Recognition of the Kremen 1 WSC domain by an antibody Fv

This site on the WSC domain of human Kremen protein 1 mixes exposed aromatic rings with hydroxyl, amide and charged groups. A binder must cover the rings while compensating the polar groups for the water they lose. All structures and binding effects described here come from computation, and none from experiment.

Target sequence: MPGNLGCYKDHGNPPPLTGTSKTSNKLTIQTCISFCRSQRFKFAGMESGYACFCGNNPDYWKYGEAASTECNSVCFGDHTQPCGGDGRIILFDTL

Starting Fv: VH: QITLKESGPTLVKPTQTLTLTCTFSGFSLDTIGNAVSWIRQPPGKALEWLALIFGSRVIPNNPSLKSRLTVTKDTSKNQVVLTMTNMDPVDTATYYCARTGEGMVIDYWGQGTLVTVSS VL: DIQMTQSPSSLSTSVGDRVTITCRASQGIGDELAWYQQKPGKAPKLLIYEASTLQSGVASRFSGSGSGTDFTFTISSLQPEDVATYFCQQYFILPYTFGQGTKLEIK

Predicted structure:
């Protein structure tokens, strides 16, 4: 998927993405990206398989990379896709 | 059999800190997909969602509540704790804890506890 | 934030009647809408999610429809035990927001 920015730590203070967010039992990488784009945000991040976060902070990845295997909780809307993990956000640009 | 129950004081004075405990059974916050919300309902008014906690992450309603509001968990006791500082009479409400299942819908609610803020 | 507006705010009707309650969102929310029943002094109970999906254990006389901004909740044949306040809730975007409720009474 184009725009994959990797897996990052998210302990929630400060969160890496501070814009709008949603939860969905049908969350996919594509639906989170589309949601954040429609809300006019540059970045989309997914956690725990069902949480989608949007934001514009270009420096969020400075707070700590995580191994890609830590972001492998499957998306609730498509079990073939990674949608982050507990305290782990998988990030995409929305372009 | 999923259940949730709120406990804590029912009367607080303005400026005091409110602490409410949600004790739940039948699910674990360590299982991805489970989350707990705090929701309140002022008398005669609409419900207001206060915060969601899932795993290690808390999402508060808005910045003004964020500054007053702390949500913590104790997964060994199946408890979630809401702390709200600087209580005001406008915060008088019935406070609920509730499960958000499968990461989207609030499907089980506690019985609620009325908290009155008055001098 | 997404505002949820219910209509009517109260309704009085007879056992056996069809009841219709509407909910309008201030922006599109797809089908991410739930309906709850709340009896006085009791916890809310989830009836319907995804606009039209009946929660397990909920009577089939309850139904929901709609998508986008306009949603409808229906009781096909009102029963005495259905006296309650009913409210909608969107879960499309945080913060979750609720309609003000519709108080349903029997004549």
């Amino acid at each position: 998927m184009p725009g994959n920015l990797g897996c990052y730590k998210d302990h929630g203070n400060p969160p890496p993405l501070t814009g709008t967010s949603k939860t969905s039992n049908k969350l996919t990488i594509q639906t989170c990206i589309s949601f954040c784009r429609s809300q006019r945000f540059k970045f989309a991040g997914m956690e725990s398989g069902y949480a989608c976060f949007c934001g514009n902070n270009p420096d969020y990845w400075k707070y700590g990379e995580a191994a890609s295997t830590e972001c492998n909780s499957v998306c609730f809307g498509d079990h073939t896709q990674p949608c982050g993990g507990d305290g782990r956000i998988i990030l995409f640009d929305t372009l | 059999q999923i259940t949730l129950k709120e406990s804590g004081p029912t009367l607080v004075k303005p400026t005091q800190t409110l602490t409410l405990t949600c004790t739940f059974s039948g699910f674990s916050l360590d299982t991805i997909g489970n989350a707990v919300s705090w929701i309140r309902q002022p008398p005669g008014k609409a419900l207001e969602w206060l915060a969601l906690i899932f795993g290690s992450r808390v999402i508060p309603n808005n910045p003004s509540l964020k500054s007053r509001l702390t949500v913590t968990k104790d997964t060994s006791k199946n408890q979630v704790v809401l702390t709200m500082t600087n209580m005001d009479p406008v915060d008088t409400a019935t406070y609920y804890c509730a499960r958000t299942g499968e990461g989207m819908v609030i499907d089980y609610w506690g019985q609620g506890t009325l908290v009155t803020v008055s001098s | 934030d997404i505002q949820m507006t219910q209509s009517p705010s109260s309704l009085s009707t007879s056992v056996g009647d069809r009841v219709t309650i509407t909910c309008r969102a201030s922006q599109g929310i797809g089908d991410e809408l739930a309906w709850y029943q709340q009896k006085p002094g009791k916890a809310p109970k989830l009836l319907i999610y995804e606009a039209s999906t009946l929660q397990s254990g909920v009577a089939s006389r309850f139904s929901g429809s709609g998508s986008g901004t306009d949603f409808t909740f229906t009781i096909s044949s009102l029963q005495p035990e259905d006296v309650a306040t009913y409210f909608c809730q969107q879960y499309f975007i945080l913060p979750y927001t609720f309609g003000q409720g519709t108080k349903l009474e029997i004549k």

Numbering runs sequentially along each chain, and antibody residues are labelled heavy or light. Each variant is made from, and compared with, the best design so far, called the template. The starting Fv is the first template.

The first variant is heavy Ser56→Thr + heavy Gly103→Glu. The serine hydrogen-bonds to target Asp86, and the glycine grazes target Ser24. Predicted affinity is about the same, and the template stays. Threonine keeps the bonds to Asp86 and glutamate adds one to target Asn25, but light Ile93 loses contact with target Thr20, so gain and loss may cancel.

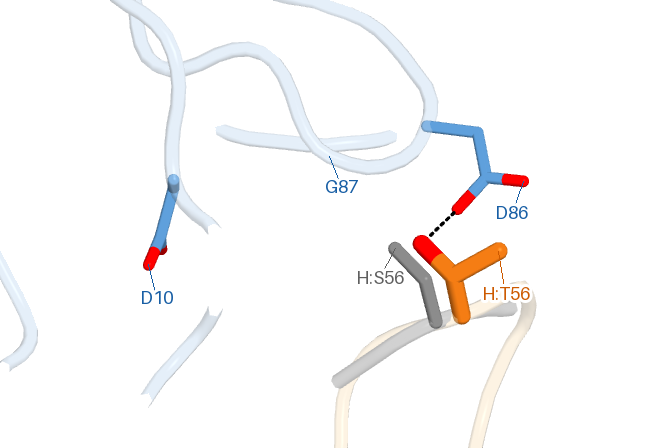
Heavy Ser56→Thr beside target Asp10, Asp86 and Gly87, with the old side chain gray, the new one orange and target residues blue. Each close-up shows one of several predicted models, with close polar atoms joined by dashes; the description keeps to bonds found in a majority of the models.

Heavy Glu102→Tyr replaces a residue at the fringe of target Asn25 and Phe76. The modelled interaction gets much weaker, and the variant is dropped. Tyrosine rests against Phe76, but the antibody shifts: heavy Ile32 leaves that ring, light Glu32 loses its salt bridge to target Lys22, and heavy Asp30 approaches the like-charged target Asp86. One aromatic contact apparently cannot repay this disruption.

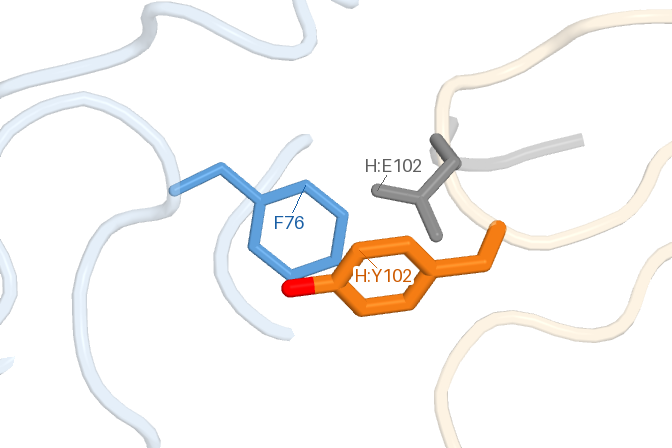
Heavy Glu102→Tyr beside target Phe76.

In heavy Gly55→Arg + heavy Ser56→Thr, both original residues lie by target Asp86, the glycine just touching and the serine hydrogen-bonded. The pair is predicted to be strongly deleterious and is discarded. No reliable binding geometry emerges, so contacts cannot explain the loss. Because the threonine is tolerated in the first variant, suspicion falls on arginine, which may not fit where the loop uses glycine.

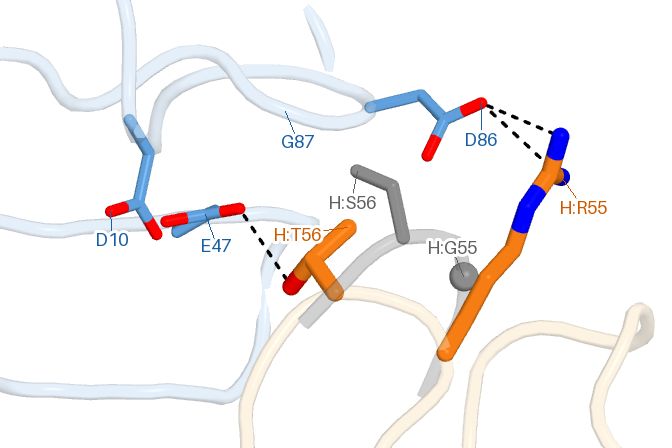
Heavy Gly55→Arg + heavy Ser56→Thr with target Asp10, Glu47, Asp86 and Gly87.

Light Tyr91→His + light Ile93→Val alters a tyrosine that brushes target Thr23 and an isoleucine lying against target Thr20 and Phe35. Predicted affinity is far lower, and neither replacement is kept. The antibody can no longer be placed with confidence. Smaller side chains might weaken the loop's support or its fit to the target, but their effects cannot be separated.

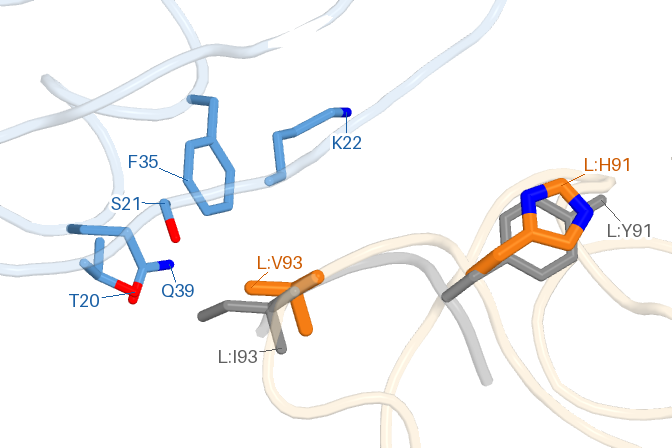
Light Tyr91→His + light Ile93→Val with target Thr20, Ser21, Lys22, Phe35 and Gln39.

Heavy Ile32→Pro + heavy Gly103→Pro changes an isoleucine resting on target Phe76 and the glycine near target Ser24. The combination is predicted to be neutral, leaving the template in place. Heavy Pro32 still meets Phe76, suggesting that a compact nonpolar ring suffices, while heavy Pro103 only grazes target Asn25. Contacts gained and lost elsewhere bring no clear net benefit.

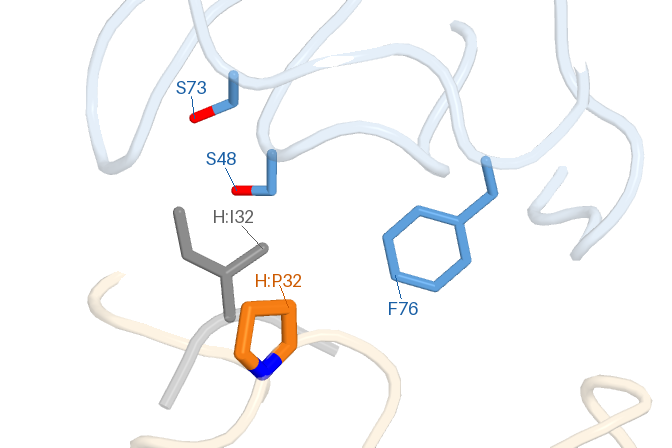
Heavy Ile32→Pro with target Ser48, Ser73 and Phe76.

Heavy Gly103→Glu + light Leu94→Thr pairs that same glycine with a leucine that touches target Ser21 and shares a backbone hydrogen bond with it. The modelled interaction gets stronger, and this variant becomes the template. Glutamate bonds to target Asn25. Threonine preserves the backbone pairing and adds bonds to both the side chain and backbone of Ser21. A hydroxyl plausibly suits this polar strand better than leucine does, although neither replacement is tested alone.

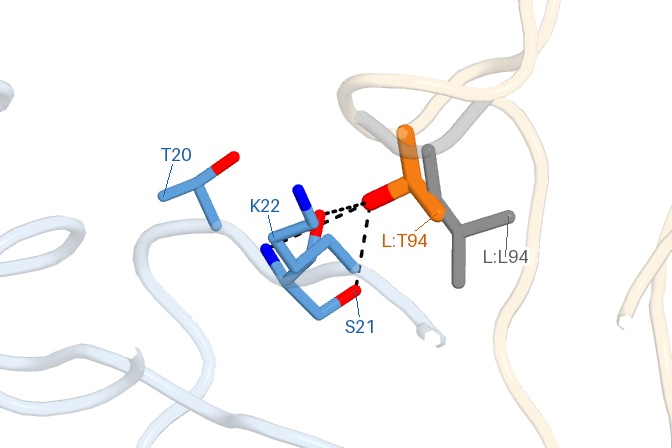
Light Leu94→Thr with target Thr20, Ser21 and Lys22.

Next, heavy Ile32→Pro + heavy Glu103→Gly replaces the isoleucine on target Phe76 and the glutamate bonded to target Asn25. Predicted affinity hardly changes, so the template keeps both residues. Proline again covers Phe76, and glycine gives up the hydrogen bond. That bond may therefore contribute little, unless the proline or new contacts elsewhere offset its loss.

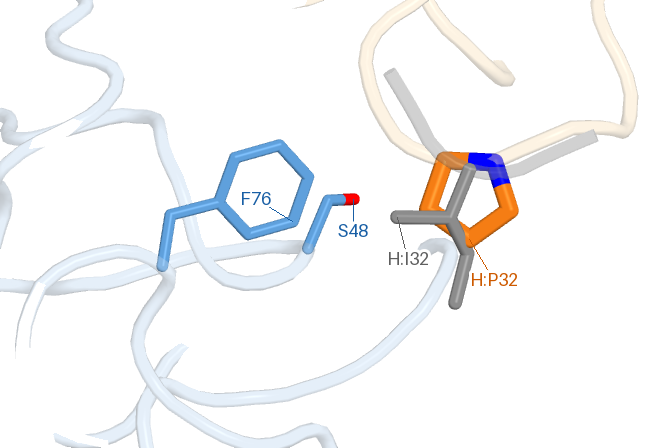
Heavy Ile32→Pro with target Ser48 and Phe76.

In heavy Arg57→Leu + heavy Ile59→Tyr, both original residues touch target Phe53. The arginine also forms a salt bridge with target Asp10, contacts target Pro15 and bonds to the backbone of target Pro16 and Leu17. This variant is predicted to be highly deleterious and is set aside. Leucine finds other contacts, and tyrosine hydrogen-bonds to target Asp10 and Glu47. These neutral groups probably cannot replace arginine's charge and backbone bonds at an acidic patch.

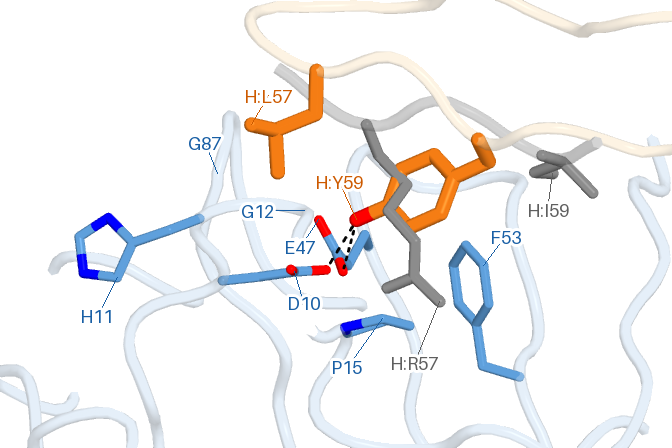
Heavy Arg57→Leu + heavy Ile59→Tyr with target residues including Asp10, Pro15, Glu47 and Phe53.

Light Phe92→Met + light Thr94→Tyr exchanges a ring lying on target Phe35 and the threonine bonded to target Ser21. The modelled interaction gets far weaker, and the template stands. Methionine loses Phe35. Tyrosine retains the backbone pairing and reaches target Lys22 and Thr23, but lacks threonine's additional bonds to Ser21. Either loss could account for the decline.

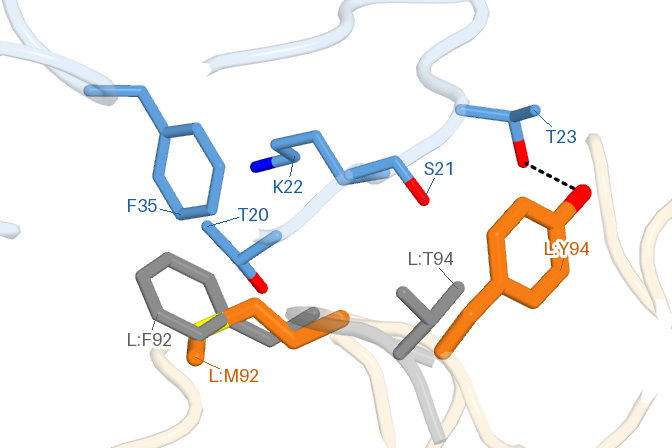
Light Phe92→Met + light Thr94→Tyr with target Thr20 through Thr23 and Phe35.

Heavy Met104→Asn acts on a side chain nestled among target Thr23, Ser24, Asn25, Tyr50 and Phe76. Predicted affinity is lower, so methionine stays. Asparagine hydrogen-bonds to the side chain and backbone of Thr23 but no longer lies against either ring. It seems too short to serve the polar and aromatic neighbours together.

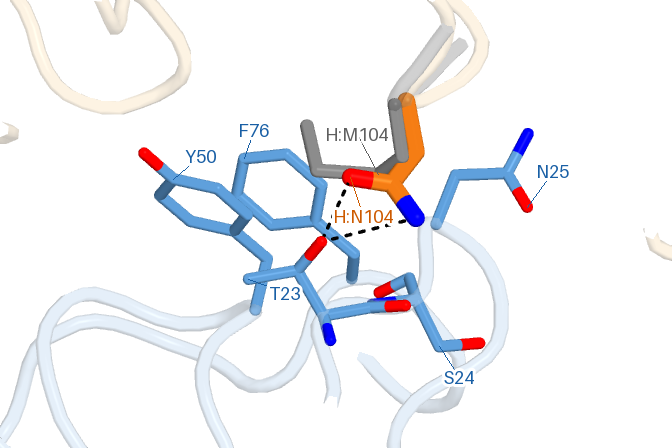
Heavy Met104→Asn with target Thr23, Ser24, Asn25, Tyr50 and Phe76.

Heavy Phe54→Trp + light Phe92→Ile changes two rings, the first seated against target Glu47, Ser48, Tyr50, Ala51 and Phe53, the second against target Phe35. Together the replacements are predicted to be severely deleterious, and they are dropped. The modelled complex is too uncertain for contacts to be read. Tryptophan may crowd its site, or isoleucine may cover Phe35 poorly.

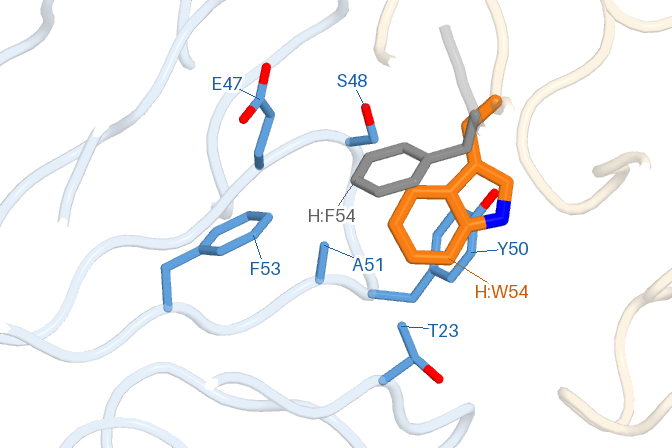
Heavy Phe54→Trp with target Thr23, Glu47, Ser48, Tyr50, Ala51 and Phe53.

Heavy Ile32→Pro + heavy Met104→Gln returns to the isoleucine on target Phe76 and the methionine between target Thr23 through Asn25 and the nearby rings. Predicted affinity is higher, and both replacements enter the template. Proline keeps Phe76. Glutamine bonds to Thr23 and, unlike asparagine, still reaches target Tyr50, while light Phe92 gains a backbone bond to target Lys22. Since the earlier variants containing this proline are neutral, glutamine's combination of length and polarity is the likelier cause, though it is not isolated.

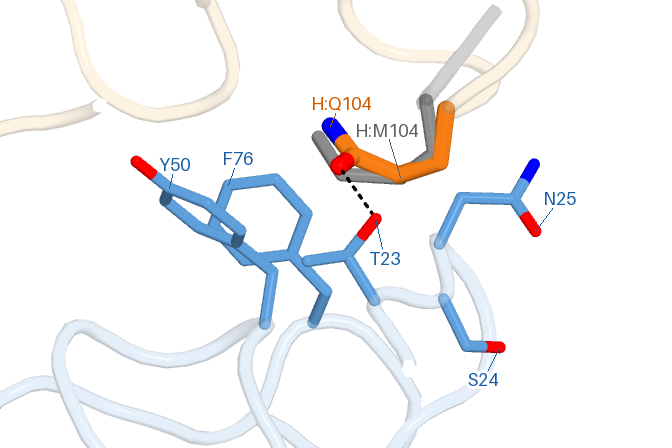
Heavy Met104→Gln with target Thr23, Ser24, Asn25, Tyr50 and Phe76.

Heavy Asn34→Val replaces a residue in glancing contact with target Tyr50. The modelled interaction is essentially unchanged, and asparagine is retained. Valine also only skims the ring, and a few contacts lapse elsewhere. This side chain appears too little engaged for the exchange to matter.

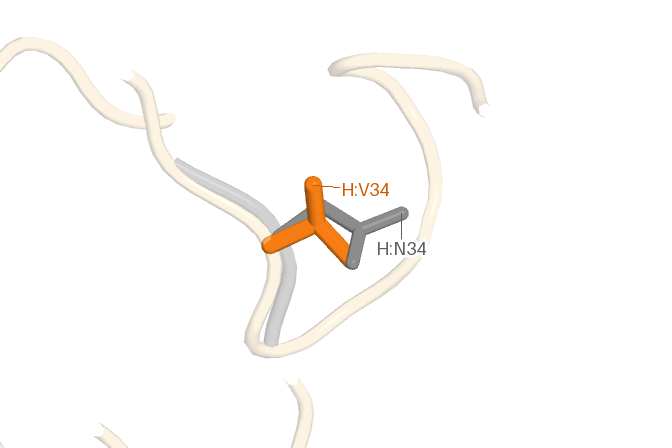
Heavy Asn34→Val, with no target residue near enough to be drawn.

Light Phe92→Met, now alone, changes the residue that lies on target Phe35 and bonds through its backbone to target Lys22. Predicted affinity is much lower, and phenylalanine remains. Methionine scarcely reaches either partner, and neighbouring light Ile93 and Thr94 each lose a contact. A flexible chain apparently cannot stand in for the flat ring, which could also explain much of the loss in the earlier pair containing this replacement.

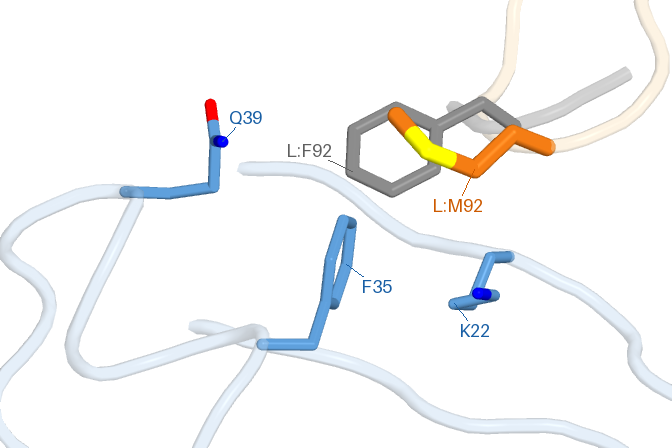
Light Phe92→Met with target Lys22, Phe35 and Gln39.

Light Thr94→His replaces the threonine that hydrogen-bonds to target Thr20 and Ser21. The change is predicted to be beneficial and is adopted. Histidine gives up some of those bonds but keeps the backbone pairing and a side-chain bond with Ser21, and also lies against target Lys22. Its ring probably helps by offering more surface while remaining polar.

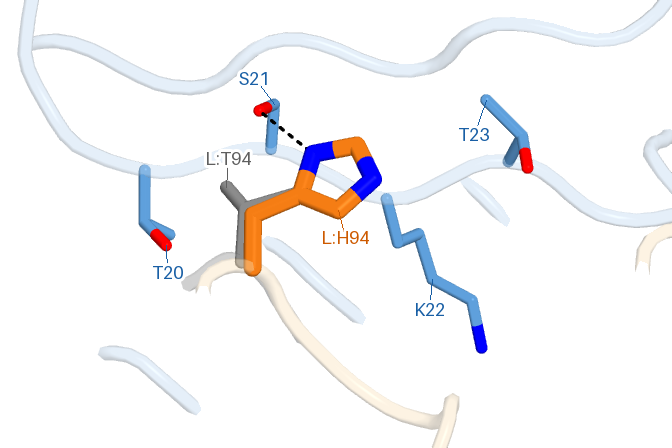
Light Thr94→His with target Thr20, Ser21, Lys22 and Thr23.

This variant is the best overall, with predicted affinity far higher than that of the starting Fv. It carries heavy Ile32→Pro + heavy Gly103→Glu + heavy Met104→Gln + light Leu94→His, and its interface is modelled with confidence.

Final Fv: VH: QITLKESGPTLVKPTQTLTLTCTFSGFSLDTPGNAVSWIRQPPGKALEWLALIFGSRVIPNNPSLKSRLTVTKDTSKNQVVLTMTNMDPVDTATYYCARTGEEQVIDYWGQGTLVTVSS VL: DIQMTQSPSSLSTSVGDRVTITCRASQGIGDELAWYQQKPGKAPKLLIYEASTLQSGVASRFSGSGSGTDFTFTISSLQPEDVATYFCQQYFIHPYTFGQGTKLEIK

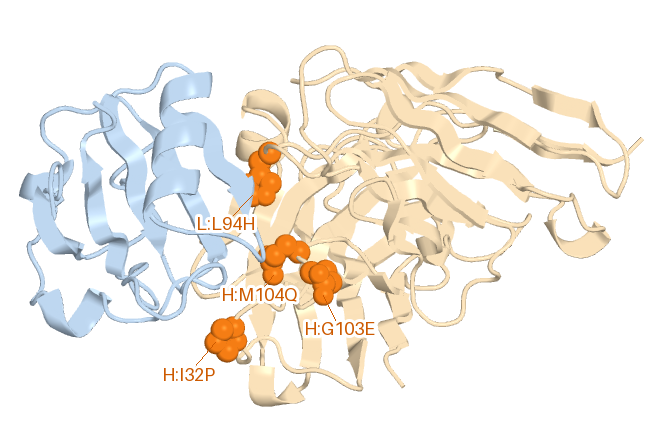
The final complex, with the target pale blue, the antibody pale orange and side chains that differ from the start as orange spheres.

Against this target, the predictions favor aromatic contacts joined by polar groups of suitable reach. The clearest case for a ring is light Phe92 on target Phe35. Heavy Phe54 on target Tyr50 and Phe53, light Ile93 on target Phe35, and cationic heavy Arg57 at target Asp10 and Glu47 also seem worth keeping, although they are changed only in pairs. Light Glu32 and Glu50 complement target Lys22 and Lys26. Light position 94 favors a side chain that hydrogen-bonds to target Ser21, histidine above threonine, and heavy position 104 favors glutamine, which spans target Thr23 and Tyr50.

Heavy positions 32, 34 and 103 tolerate the alternatives tried. The predictions argue against methionine at light 92, a short amide at heavy 104 and tyrosine at heavy 102, and, less certainly, against added bulk at heavy 54 or 55 and loss of the positive charge at heavy 57.